Point mutations in a minibinder against NHP2-like protein 1

An asparagine in a loop of the target, NHP2-like protein 1, lay at the center of the binding site, offering both its side-chain amide and its backbone for hydrogen bonds. An 84-residue minibinder met this loop and the neighboring helices with its own third and fourth helices. All structures and binding outcomes here were computational predictions, not measurements.

Target sequence: MASSKIRQNTCIRREDSNTSSIMSETEVNPKAYPLADATLSKTILDLVQQASNYKQLRKGANESTKTLNRGISEFIVMAADAEPLEIILHLPLLCEDKNVPYVFVRSKQALGRACGVSRPIIATSVTIKEGSQLKPQIQSVQMAIERLLV

Starting binder: NEVIRELRKFEKNPMFRESVKKLVELVKKAEKSYEELDMLMYLARKFSREVRREGSEEEVKLSKEMMKIIKKYRKEQLEKFANQ

Computed backbone of the complex, before any changes:
Amino acid sequence: MASSKIRQNTCIRREDSNTSSIMSETEVNPKAYPLADATLSKTILDLVQQASNYKQLRKGANESTKTLNRGISEFIVMAADAEPLEIILHLPLLCEDKNVPYVFVRSKQALGRACGVSRPIIATSVTIKEGSQLKPQIQSVQMAIERLLV
Amino acid sequence: NEVIRELRKFEKNPMFRESVKKLVELVKKAEKSYEELDMLMYLARKFSREVRREGSEEEVKLSKEMMKIIKKYRKEQLEKFANQ
């Protein structure tokens, strides 16, 4: 039973992937919802890197919270492998309250690299900037997230 | 339509009239299309954030109720699409 509708996320994929020849490393904490697939993750991480270059990025769970409370966040990206994940789980709730799109990518290392730092990053906020050249890409990502937030 | 009634409550403020017009038109299109429903949700959230930044305290309260109603509408529409 897919969550609601067959937009073909992962809802139809059978569970018989218990075969040992498949990479069992795909396990992700189910609380890291919604999770971007590989293609969307690449798009998101490229956009995060550009947002950093255009100074439209805040890094860290605390900074992300501040942008949400200030109403300047376009969307939030979190890492599904944050340890423990619970330290960022207030962010999805705050995003729902503020109606800000949010999404998980698999790797805090990848998110850190997208942010231009050599350390892991578990949460980021892409922020509003008037006249931003990134507006079309931000809209595209926000639309893609809507398809996941069912 | 309940969503349209909630959206029109913002027409009193000239700042929001164009956004309301676009959203009302989109609600009508969203009855038959996943893509238009996704666009409705995107624009509704964006409008909600705009009201939170620019609106009065009363308009912010209205926008919270509006978003509850739109999210309910989305759930109902997705169920209808699934039955087709």

That asparagine, Asn99, was ringed by binder residues Arg45, Ser48, Arg49, Met67 and Lys71. Beside it, a target helix presented Gln139, Gln142, Met143, Glu146 and Arg147. Each mutation was made in the best binder so far, called the parent sequence, and judged against it.

Mutant 1. Tyrosine 42 to asparagine changed a residue on binder helix 3 that lay against target Gln139, Gln142 and Met143. The mutation was predicted to be strongly deleterious. No reliable binding arrangement emerged, probably because a short amide could not cover the stretch of helix spanned by the aromatic ring.

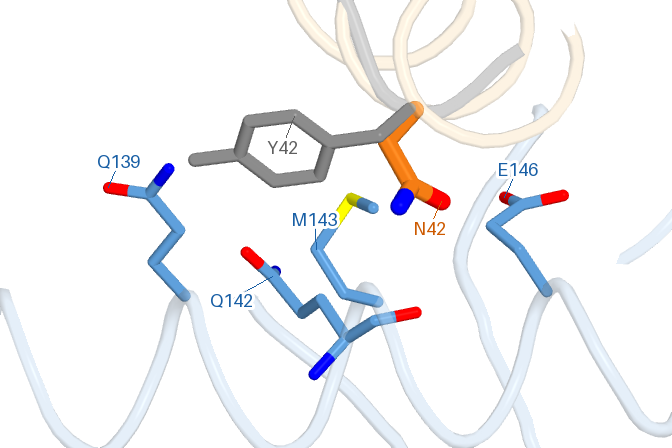
Tyrosine 42 (gray) to asparagine (orange), overlaid on the parent complex, with target Gln139, Gln142, Met143 and Glu146 in blue. In every panel, a dashed line is a polar contact in that particular model; a bond that most other predictions lack is treated as absent in the text.

Mutant 2. On binder helix 4, methionine 67 to asparagine replaced a side chain resting against target Asn99. The result was a far poorer predicted binder, with no dependable placement on the target. A shorter, polar residue may have left a gap beside Asn99.

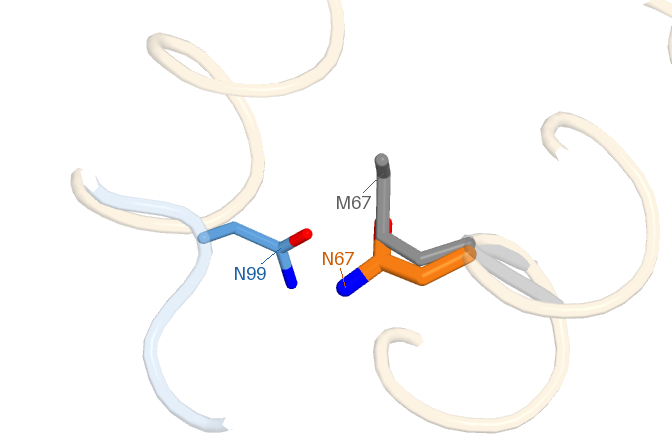
Methionine 67 to asparagine, overlaid on the parent complex, with target Asn99.

Mutant 3. Arginine 45 to tyrosine altered a helix 3 residue that hydrogen-bonded to target Asn99, formed a salt bridge with Glu146 and leaned on both. This was predicted to be severely damaging, and the complex could not be modelled with confidence. Tyrosine can donate a hydrogen bond, but it lacks the positive charge that presumably suited Glu146.

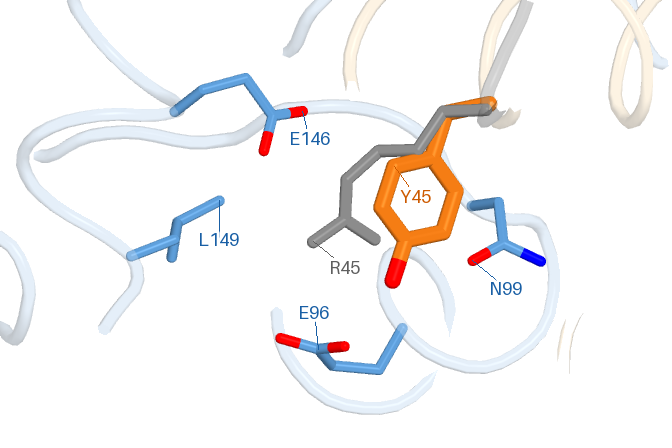
Arginine 45 to tyrosine, overlaid on the parent complex, with target Glu96, Asn99, Glu146 and Leu149.

Mutant 4. Alanine 82 to tyrosine enlarged a residue near the end of helix 4 that had no lasting contact with the target. By the score, the mutant was far inferior. Tyr82 found no steady partner either, although binder Lys71 gained a hydrogen bond to the backbone of target Glu96. The contacts did not explain the loss.

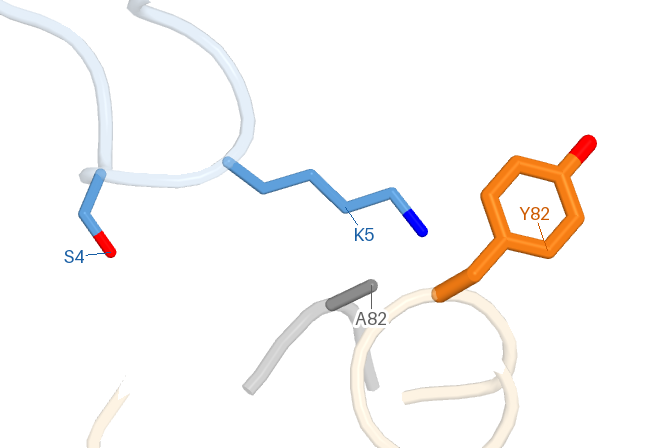
Alanine 82 to tyrosine, with target Ser4 and Lys5.

Mutant 5. Arginine 74 to phenylalanine exchanged a helix 4 side chain that hydrogen-bonded to the backbone of target Glu146 and Leu149. The modelled interface deteriorated sharply, leaving the binder's position uncertain. A phenyl ring has no donors to offer backbone carbonyls, which was the likely cause.

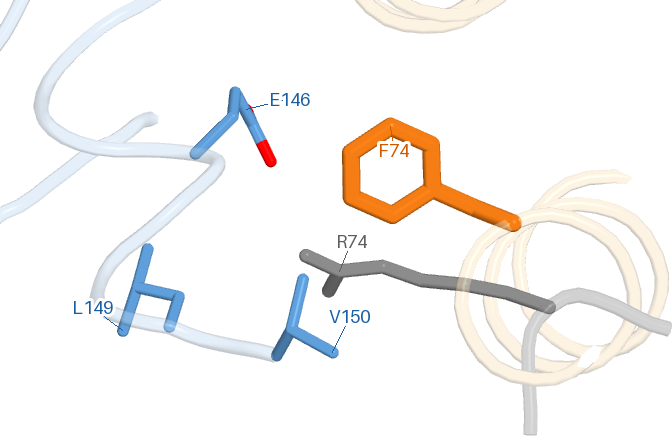
Arginine 74 to phenylalanine, with target Glu146, Leu149 and Val150.

Mutant 6. Arginine 53 to lysine changed a helix 3 residue that only grazed target Gly71 and Ile128. The mutation was predicted to be highly deleterious. Lys53 kept the charge but made no persistent target contact. Arginine's longer reach may have mattered, though such faint contacts hardly accounted for so large an effect.

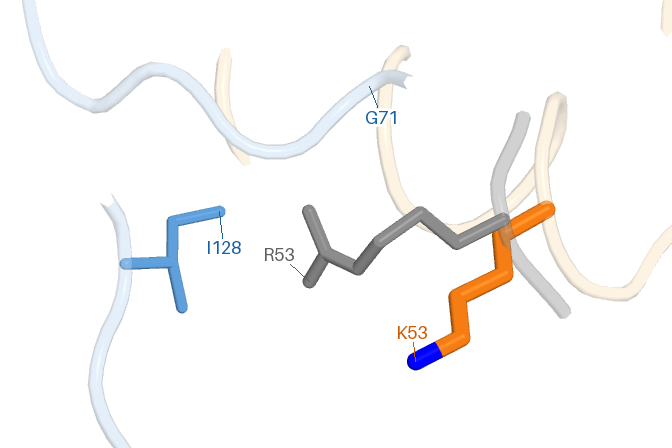
Arginine 53 to lysine, with target Gly71 and Ile128.

Mutant 7. Arginine 52 to tryptophan replaced a helix 3 residue that hydrogen-bonded to the backbone of target Asp97 and lay against the similarly charged Lys98. This was predicted to be beneficial, and the mutant became the parent sequence. Trp52 rested on target Lys98, while binder Arg53 settled against target Gly71 and binder Arg74 against target Leu149. Relief of charge repulsion, together with a ring to lie along the lysine, plausibly outweighed the lost hydrogen bond.

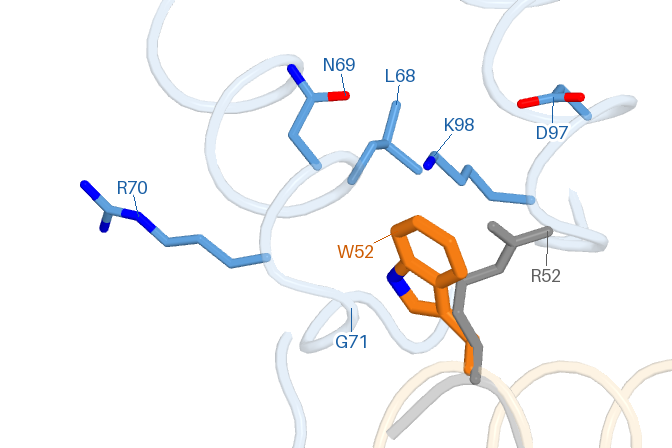
Arginine 52 to tryptophan, with target Arg70, Gly71, Asp97 and Lys98.

Mutant 8. Lysine 9 to glutamate reversed a charge on helix 1, at a position without steady target contact. It gave a much poorer predicted binder. Glu9 also stayed out of the interface, and binder Arg45 picked up a contact with target Pro101. Neither observation explained the decline.

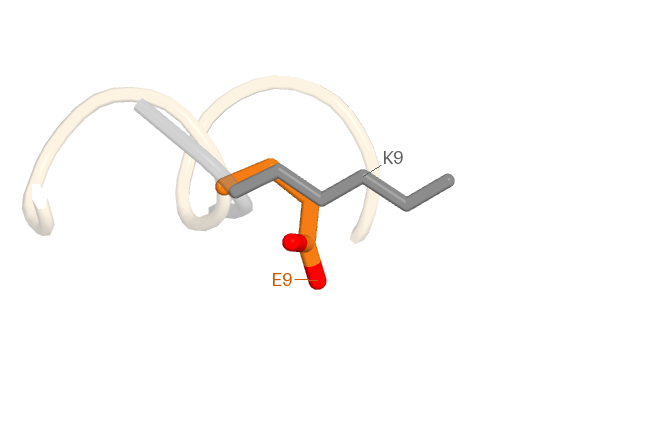
Lysine 9 to glutamate, with no target residue near enough to be drawn.

Mutant 9. Serine 48 to phenylalanine altered a small helix 3 residue that sat against target Asn99 and hydrogen-bonded to it. The change was predicted to be very damaging, and no trustworthy complex was obtained. The ring could not replace the hydroxyl's bond and was probably too bulky so close to the loop.

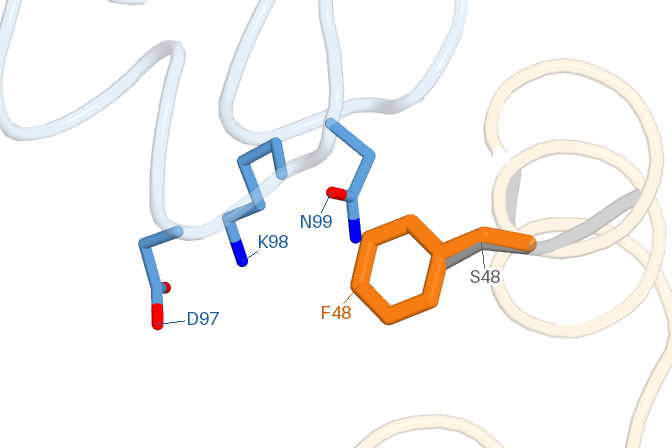
Serine 48 to phenylalanine, overlaid on the parent complex, with target Asp97, Lys98 and Asn99.

Mutant 10. Arginine 74 to leucine revisited the residue bonded to the backbone of target Glu146 and Leu149, which now also leaned on Leu149. This mutant was greatly inferior by the score and had no well-defined binding mode. As with phenylalanine, hydrophobic surface apparently could not substitute for hydrogen-bond donors.

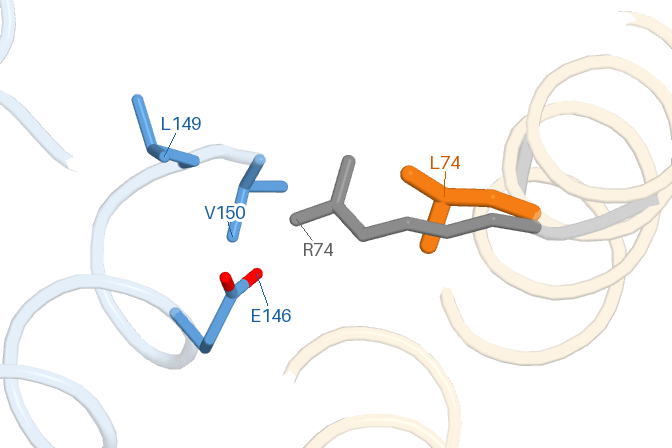
Arginine 74 to leucine, overlaid on the parent complex, with target Glu146, Leu149 and Val150.

Mutant 11. Tryptophan 52 to glutamine exchanged the ring resting on target Lys98 for a neutral amide. The mutant was a poorer predicted binder, so tryptophan stayed. Gln52 still touched Lys98 and added a hydrogen bond to its backbone, which suggested that aromatic surface was worth more here than a polar bond.

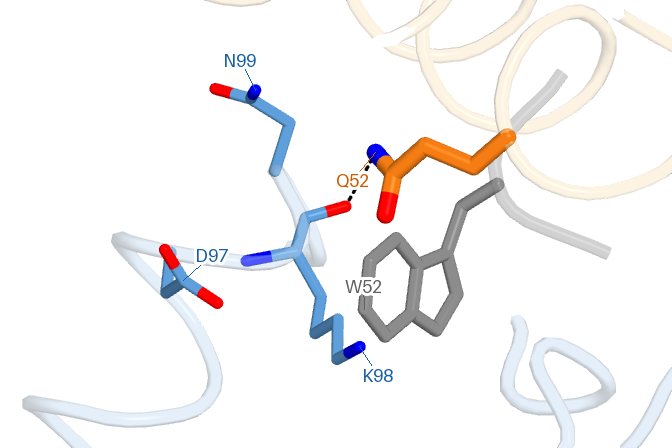
Tryptophan 52 to glutamine, with the parent overlaid on the mutant complex beside target Asp97, Lys98 and Asn99.

Mutant 12. Methionine 67 to leucine put a different hydrophobic residue at the helix 4 position touching target Asn99. The modelled interface deteriorated greatly. Leu67 still met Asn99, and binder Trp52 gained contact with target Gly71, but binder Arg74 no longer leaned on target Leu149. Since asparagine also fared badly, methionine's long, unbranched shape may have mattered, although the contacts gave no clear explanation.

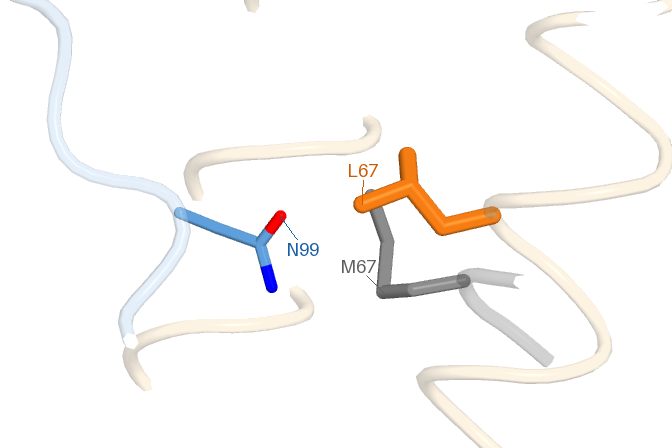
Methionine 67 to leucine, with target Asn99.

Mutant 13. Aspartate 38 to isoleucine changed a helix 3 residue that lay against target Glu146 and Arg147, and that had formed a salt bridge with Arg147 in the starting binder. The mutation was predicted to be advantageous and was carried forward with Trp52. Ile38 kept both neighbors and also reached target Met143, while binder Glu35 now paired with Arg147. Binder Trp52 shifted from target Lys98 to Arg70 and Gly71. The gain likely came from added hydrophobic contact, with Arg147 still given an acidic partner.

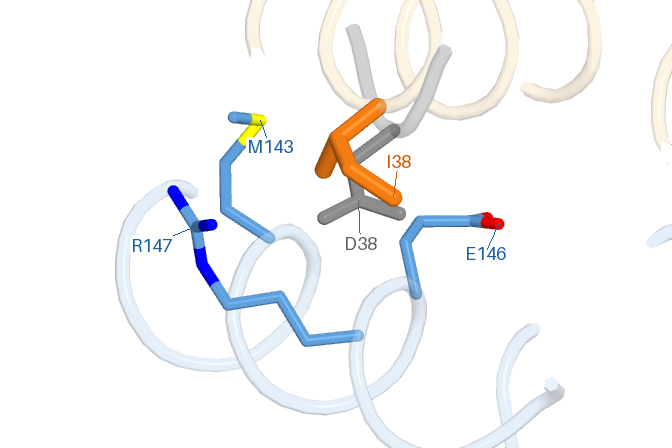
Aspartate 38 to isoleucine, with target Met143, Glu146 and Arg147.

Mutant 14. Tyrosine 34 to arginine altered a helix 3 residue that just brushed target Arg147. It was predicted to be neutral, and the parent sequence was retained. Arg34 lay against target Val150, seemingly trading one peripheral contact for another.

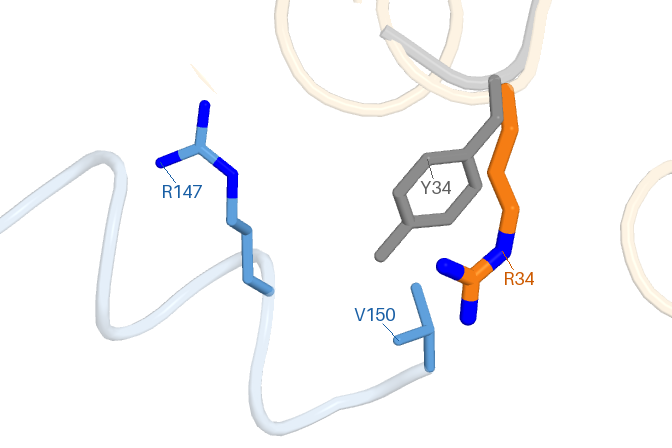
Tyrosine 34 to arginine, with target Arg147 and Val150.

Mutant 15. Methionine 39 to aspartate placed a charge where helix 3 rested on target Met143. The mutation was predicted to be tolerated, with no clear gain or loss, and was not kept. Asp39 scarcely reached Met143, perhaps at little cost because binder Ile38 and Tyr42 also covered that residue.

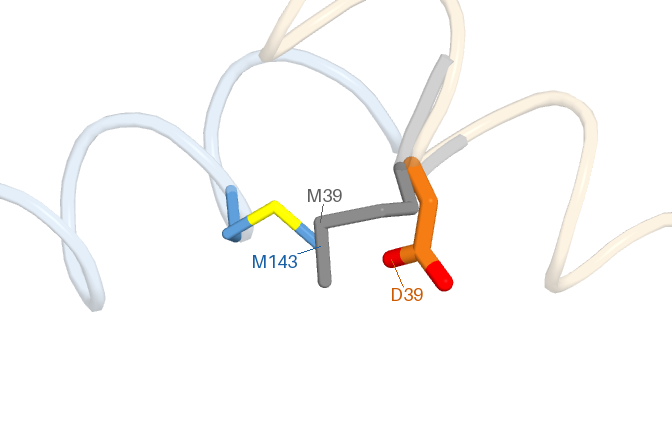
Methionine 39 to aspartate, with target Met143.

Mutant 16. Arginine 45 to threonine shortened a side chain that now formed salt bridges with target Glu96 and Glu146 and lay against Asn99 and Glu146. A far poorer predicted binder resulted, with no reliable position on the target. Threonine, like the much larger tyrosine, is uncharged, so a long, positive side chain appeared necessary between these glutamates.

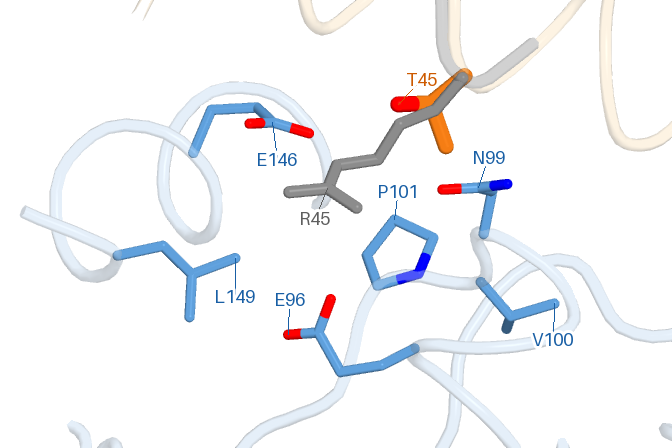
Arginine 45 to threonine, overlaid on the parent complex, with target Glu96, Asn99, Pro101 and Glu146.

Mutant 17. Tryptophan 52 to phenylalanine reduced the ring then lying against target Arg70 and Gly71. The modelled interface improved, and this mutant became the parent sequence. Phe52 touched target Gly71 and Lys98 together. Binder Arg45 regained its hydrogen bond to target Asn99 while losing close packing with Glu146, and binder Arg74 gained a salt bridge to that glutamate. The smaller ring may have fitted better, letting these polar contacts settle.

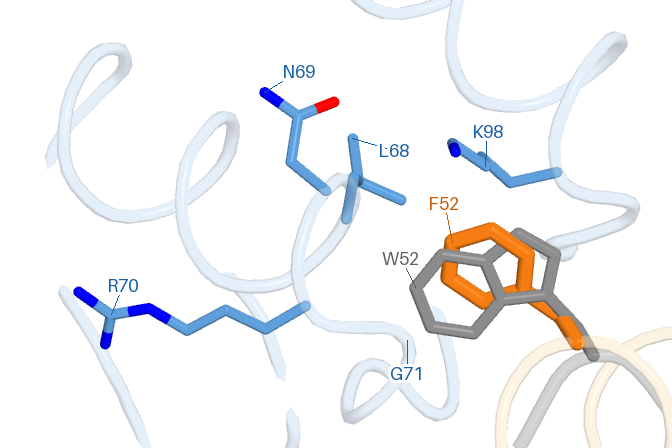
Tryptophan 52 to phenylalanine, with target Asn69, Arg70, Gly71 and Lys98.

Mutant 18. Glutamate 35 to leucine replaced the helix 3 residue that formed a salt bridge with target Arg147. This was predicted to be strongly deleterious, and no convincing complex emerged. With isoleucine already at position 38, the mutation probably left Arg147 without an acidic partner.

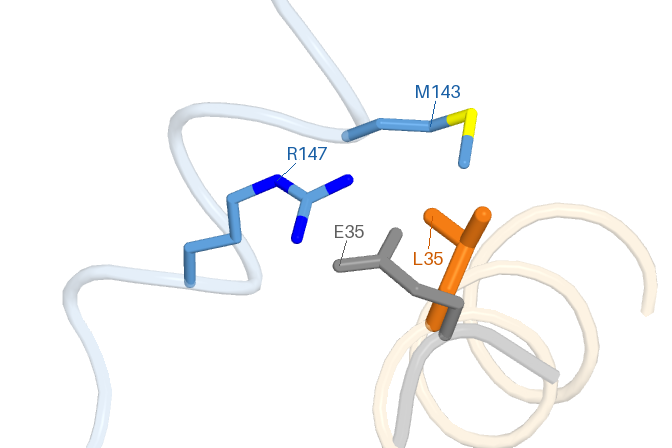
Glutamate 35 to leucine, overlaid on the parent complex, with target Met143 and Arg147.

The best design overall was mutant 17, a far better predicted binder than the starting sequence, with a confidently modelled interface. It differed from the start by aspartate 38 to isoleucine and arginine 52 to phenylalanine.

Final binder: NEVIRELRKFEKNPMFRESVKKLVELVKKAEKSYEELIMLMYLARKFSREVFREGSEEEVKLSKEMMKIIKKYRKEQLEKFANQ

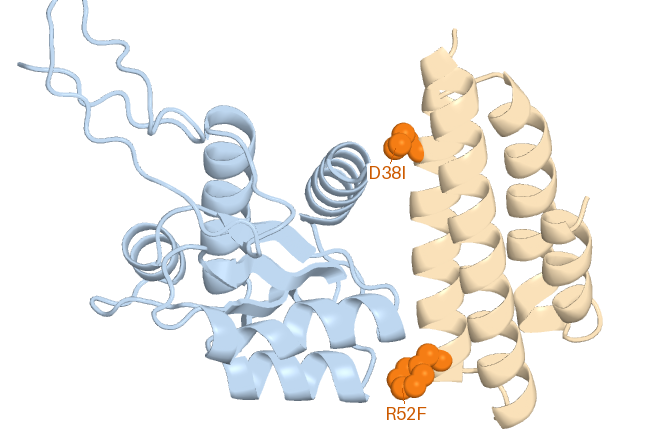
The whole final complex, with the target in pale blue, the binder in pale orange, and binder Ile38 and Phe52 as orange spheres.

The predictions favored a polar center built around target Asn99 and Glu146. Binder Arg45 linked those residues, the small Ser48 hydrogen-bonded to Asn99, and the flexible Met67 lay against it. Binder Arg74 supplied donors to the target backbone at Glu146 and Leu149. Binder Arg49 and Lys71 also bonded to Asn99 and paired with target Glu74 and Glu96, respectively, but neither was mutated.

Around that center, the favored binder had Tyr42 and the hydrophobic Ile38 against the target helix bearing Met143, and an acid at position 35 for target Arg147. At position 52, facing target Gly71 and Lys98, an aromatic ring was preferred, with phenylalanine the best tried. At position 53, whose side chain finally reached the backbone of target Gly71, arginine was preferred to lysine. Binder positions 34 and 39 each accepted the charged residue tested.

The predictions argued against uncharged replacements at binder positions 35, 45 and 74, bulk at 48, a short polar residue at 42, shorter branched residues at 67, and a positive charge beside target Lys98. The large predicted losses at binder positions 9 and 82 also cautioned against assuming that residues outside the interface could be changed freely.